# Minibinder edits against a Bdellovibrio DOMON-like protein

The target was a DOMON-like domain-containing protein from Bdellovibrio, possibly a single domain of it. Its site consisted mainly of loops, with hydrophobic and acidic stretches beside a cluster of aromatic residues.

Target sequence: MNLLQPFVRTPLTEQFKISSDLQRVSSEKIEITFQFSGPLHKIQWPDPLIIESRQDELWKTTCLEAFLGAGSEPKDSYIEINCSPNGNWNAYSFSSYREGMTPSAHITVRLKEKSIQDQNAVFKIELHSTQAIATACIGLTAVTEFTDGEKAYWALRHPKSTADFHDKNGWKT

Starting binder, 76 residues: SFTRTDMLDLLARLFSAAAQLIQQARRRYAGDGEKYRRAVRRIRRLLRKQPAAIIRQYRRAQAGGDEALQLAYLQR

All structures and changes in binding described here were computed rather than measured.

In the starting model, the binder's first two helices gathered around target Ile50 and Ile51. The third helix lay against target Asp56, Tyr92 and Met101, and the binder's terminal Arg76 reached target Trp59, Tyr153 and Phe165. Each variant was made by editing the template, meaning the best binder so far.

## Leu14Lys, Ala18Ser, Leu46Val and Ile54Thr

These edits were expected to weaken the complex greatly, and no reliable pose emerged. Binder Leu14, Ala18 and Leu46 had all rested on target Ile50, while binder Ile54 grazed target Ile51. Making this hydrophobic face more polar and less full probably spoiled the fit, though the variant could not single out one edit.

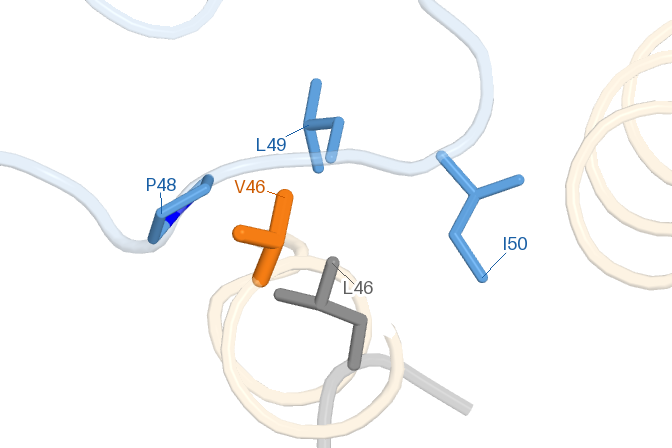
Leu46Val overlaid on the earlier pose, with the old side chain in gray, the new one in orange and target Pro48, Leu49 and Ile50 in blue. Here and below, any dashes link polar atoms that lie close in one sampled model; only those that persist from model to model count as bonds in the text.

## Leu46Phe, Lys49Ala, Gln50Glu and Ala72Leu

In this binder, the edits sharply reduced predicted binding and left its placement uncertain. Binder Lys49 had formed a salt bridge with target Asp47, and binder Gln50 had hydrogen-bonded to the backbone of target Ile50 and Ile51. Alanine cannot form that bridge, and glutamate lacks glutamine's side-chain donor. Added bulk at binder positions 46 and 72, beside target Ile50 and Glu57 respectively, may also have contributed.

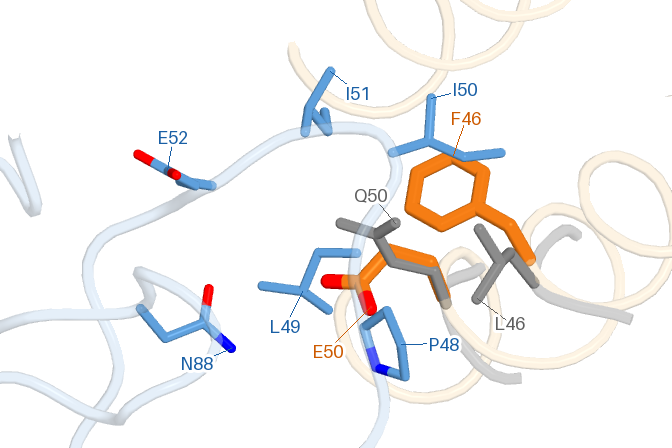
Gln50Glu and Leu46Phe overlaid on the earlier pose, with target Pro48 through Glu52 and Asn88.

## Phe15Arg

The Phe15Arg variant was predicted to bind more strongly than the template and replaced it. Neither side chain at this first-helix position held a steady contact with the target. Elsewhere, binder Gln57 shifted its hydrogen bonds from target Arg54 and Gln55 to Asp56. A positive charge may suit the acidic site, but the contacts offered no clear explanation.

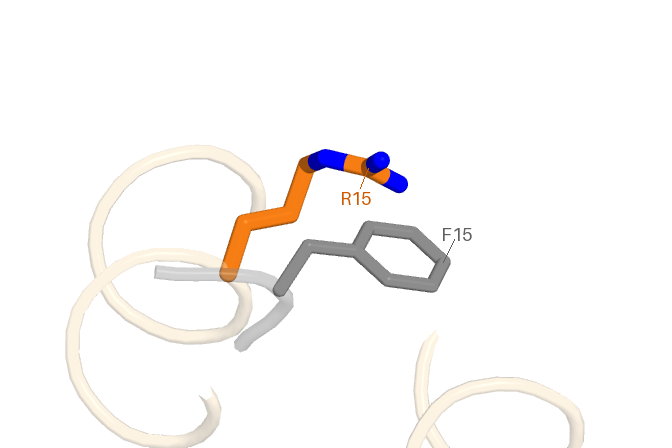
Phe15Arg, with no target residue near enough to draw.

## Pro51Ala

Pro51Ala was expected to strengthen the complex and was carried forward. This position in the binder's second helix made no lasting target contact before or after. Binder Gln57 regained a hydrogen bond to target Gln55, while some nearby contacts were lost. Proline disrupts helical hydrogen bonding, so alanine may have steadied the helix that presents binder Lys49 and Gln50.

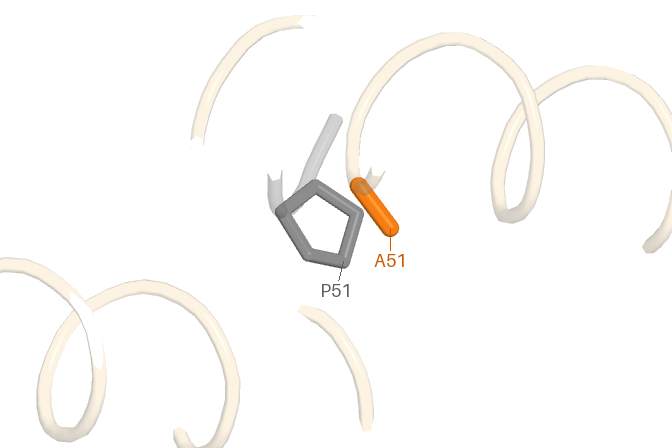
Pro51Ala, with no target residue within drawing range.

## Gln20Arg, Lys35Arg, Arg42Glu and Gln57Phe

Together these edits boosted modelled binding, and all entered the template. Where binder Gln57 had hydrogen-bonded to target Gln55, phenylalanine lay across target Arg54, Gln55 and Asp56. The other new residues had no persistent target contacts, but binder Arg45 gained a salt bridge to target Asp47, and binder Leu46 and Gln50 added packing. The ring was a plausible contributor, since even polar loops offer surface to pack against, but it was never tested alone.

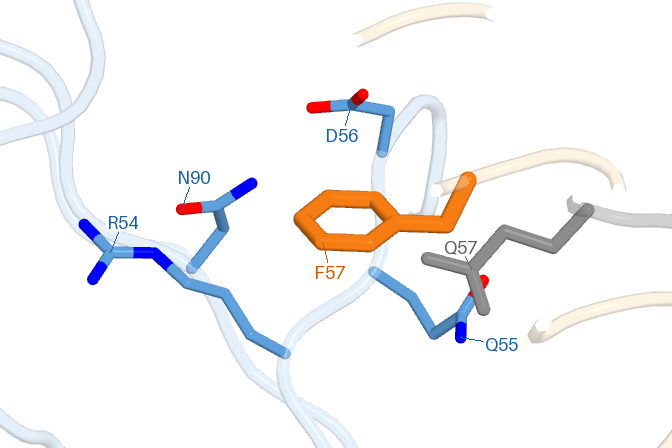
Gln57Phe with target Arg54, Gln55, Asp56 and Asn90.

## Ala68Met and Leu74Gln

This variant showed stronger predicted binding than the template and took its place. In the binder's third helix, Met68 reached target Tyr92, Met101 and Pro103, a hydrophobic patch that alanine had not engaged. In the binder's tail, Leu74 had only brushed target Arg98, whereas glutamine hydrogen-bonded to target Glu57 and Trp59 and, through its backbone, to Arg98. Binder Arg60 also gained a salt bridge to target Asp56, and binder Tyr73 a hydrogen bond to target Glu99. Both edits seemed to match their surroundings, and their shares of the gain could not be separated.

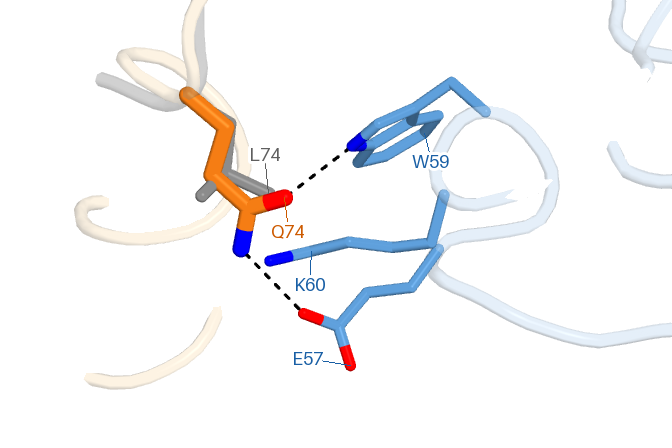
Leu74Gln with target Glu57, Trp59 and Lys60.

## Gln74Gly

Gln74Gly was expected to leave the complex about as strong, and the template stayed. Glycine gave up the hydrogen bonds to target Glu57, Trp59 and Arg98, keeping only faint contact with the latter two. Those bonds apparently added little, which pointed indirectly to binder Met68 as the source of the preceding gain.

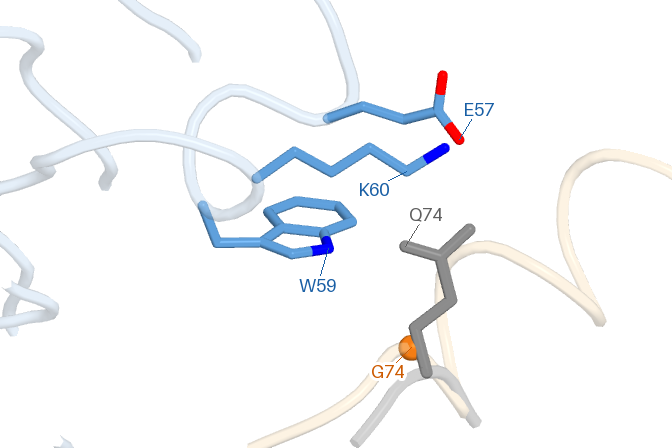
Gln74Gly with target Glu57, Trp59 and Lys60.

## Arg13Glu

In this binder, Arg13Glu did not appreciably alter computed binding and was not kept. Arginine had skimmed target Ile51 from the first helix, and glutamate packed against it. Tolerance of a charge reversal suggested a peripheral position.

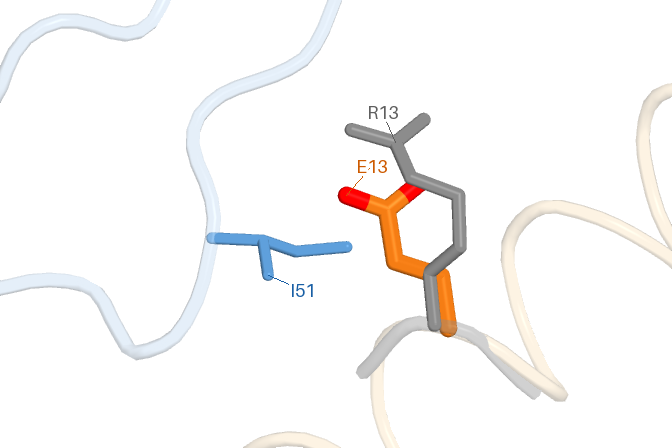
Arg13Glu beside target Ile51.

## Arg60Leu

The Arg60Leu variant was predicted to bind on par with the template, which was retained. Arginine, in the second helix, had formed salt bridges with target Asp56 and Glu57, while leucine merely rested against Asp56. Such bridges may yield little net benefit when water can satisfy the same charges.

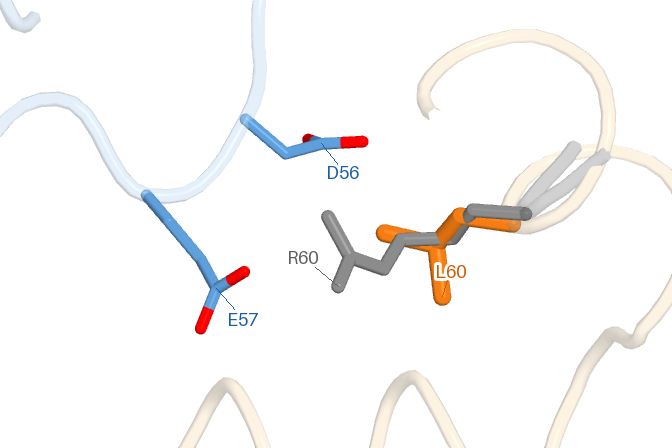
Arg60Leu with target Asp56 and Glu57.

## Lys49Val and Arg76Leu

This pair was expected to weaken the complex severely, and no dependable pose was found. Binder Lys49 had paired with target Asp47. Binder Arg76 had bridged target Glu65 and Glu80 while lying among the target's aromatic residues. Both edits removed a positive charge facing acidic partners, and either or both could have caused the loss.

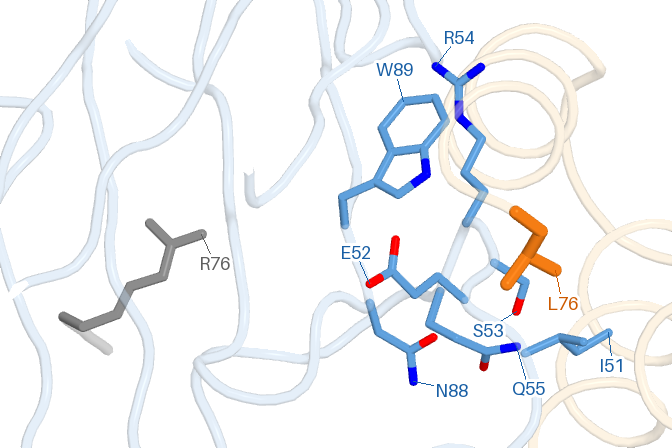
Arg76Leu overlaid on the earlier pose, with target Ile51 through Gln55, Asn88 and Trp89.

## Ala53Val

Ala53Val reduced predicted binding and was dropped. Alanine had lightly touched target Gln55, and valine packed against it, while binder Arg56 gained a salt bridge to target Glu57. These added contacts did not explain the decline. Branched valine may have crowded the target loop or suited the second helix less well.

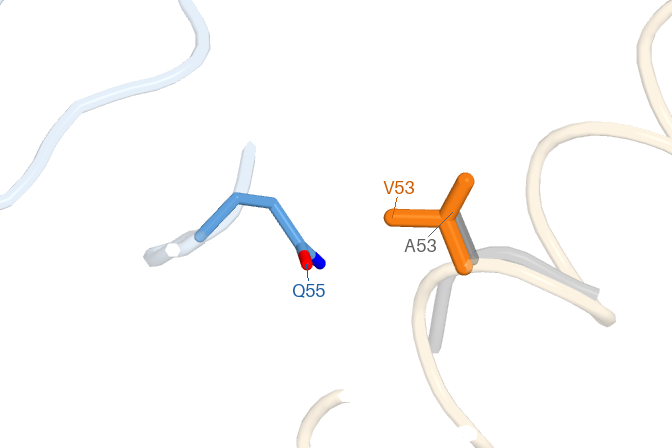
Ala53Val beside target Gln55.

## Ile43Leu, Arg45Tyr, Ile54Val and Leu71Gln

This variant showed far weaker modelled binding than the template. Binder Leu71 had nestled against target Asp56, Glu57, Trp59 and Met101, and glutamine held none of those contacts. Arg45Tyr removed a salt bridge to target Asp47. Binder positions 43 and 54 remained marginal contacts, so the edits at 71 and 45 were the likelier causes. New packing by binder Leu69, Gln70 and Tyr73 evidently did not compensate.

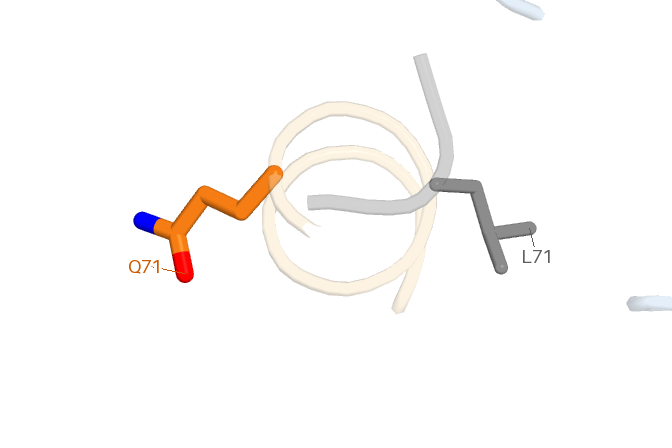
Leu71Gln with the old binder overlaid on the new pose and no target residue near enough to draw.

## Arg13Ile, Leu46His, Leu71Val and Arg76Phe

These edits were expected to weaken the complex greatly, and the binder could not be placed with confidence. Histidine brought polarity to where binder Leu46 had met target Asp47 and Ile50. Valine shortened the side chain that had reached target Trp59 and Met101, and phenylalanine could not pair with target Glu65 or Glu80. Any of these may have mattered more than the edit at peripheral binder position 13.

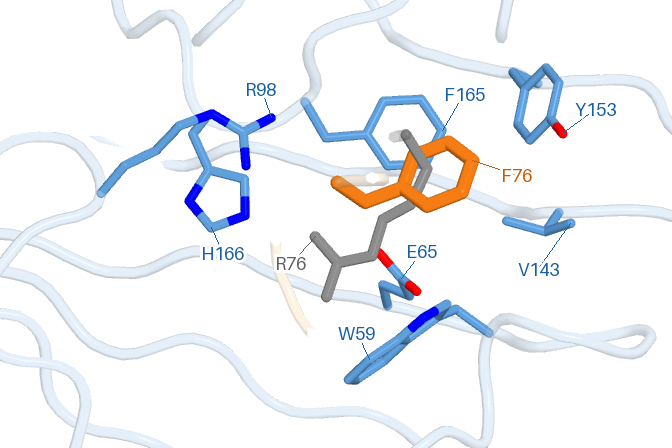
Arg76Phe with target residues including Trp59, Glu65, Tyr153 and Phe165.

## Arg76Ser

In this binder, Arg76Ser left predicted binding about the same and was not adopted. Serine lost the salt bridges but still touched target Tyr153 and Phe165 and kept its backbone hydrogen bonds to target Arg98 and Phe165. Binder Gln75 picked up contacts with target Trp59 and Glu80, perhaps compensating. The arginine's charge thus appeared dispensable. That cast suspicion on Lys49Val in the earlier pair, although leucine at binder position 76 need not behave like serine.

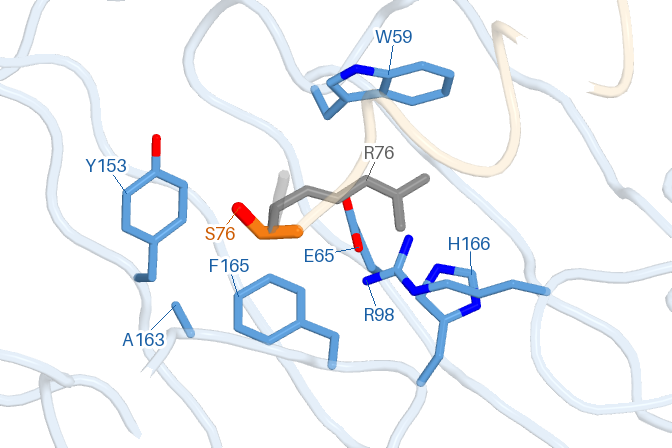
Arg76Ser with target residues including Trp59, Arg98, Tyr153 and Phe165.

## Leu14Lys

The Leu14Lys variant was predicted to bind far more weakly than the template and had no trustworthy pose. Leucine had covered target Ile50 and Ile51, where lysine would probably bury a charge without a partner. This edit alone could have accounted for the first variant's loss, though the template had changed since and the accompanying edits were not shown to be harmless.

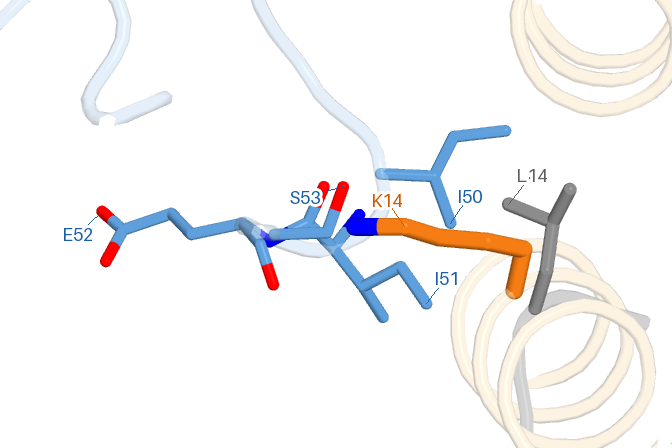
Leu14Lys overlaid on the earlier pose, with target Ile50, Ile51, Glu52 and Ser53.

## The resulting design

The best design carried Phe15Arg, Gln20Arg, Lys35Arg, Arg42Glu, Pro51Ala, Gln57Phe, Ala68Met and Leu74Gln. Its predicted binding was far better than that of the starting binder, and its interface was modelled with confidence.

Final sequence: SFTRTDMLDLLARLRSAAARLIQQARRRYAGDGERYRRAVREIRRLLRKQAAAIIRFYRRAQAGGDEMLQLAYQQR

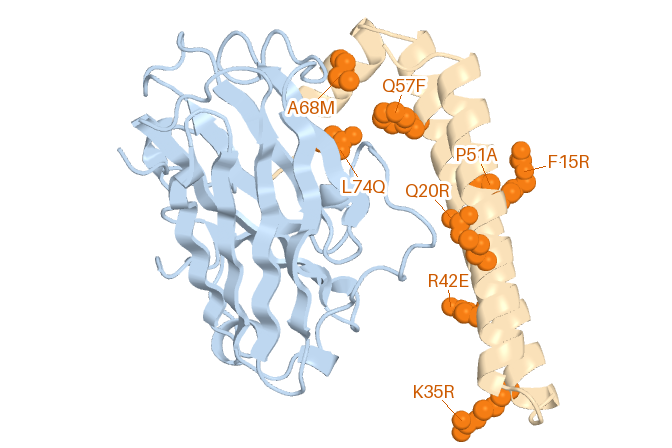
The final complex, with the target in pale blue, the binder in pale orange and side chains that differ from the start as orange spheres.

## What this target wants from a binder

The predictions favored hydrophobic cover over target Ile50 and Ile51, most clearly from binder Leu14, supported by Ala18 and Leu46. Evidence from combined edits also favored binder Gln50 for bonding to that loop's backbone, and positive residues at binder positions 45 and 49 opposite target Asp47. Further along, the preferred designs had an aromatic ring at binder position 57, against target Arg54 through Asp56, and sizeable hydrophobic side chains at binder positions 68 and 71, around target Met101.

Away from direct contact, the models preferred arginine to phenylalanine at binder position 15 and alanine to proline at 51. Binder positions 13, 60, 74 and 76 each tolerated a substitution, even where salt bridges or hydrogen bonds disappeared. The predictions argued against a charge at binder position 14, valine in place of the small Ala53, and combinations that stripped away the partners of target Asp47 or replaced binder Leu46 or Leu71.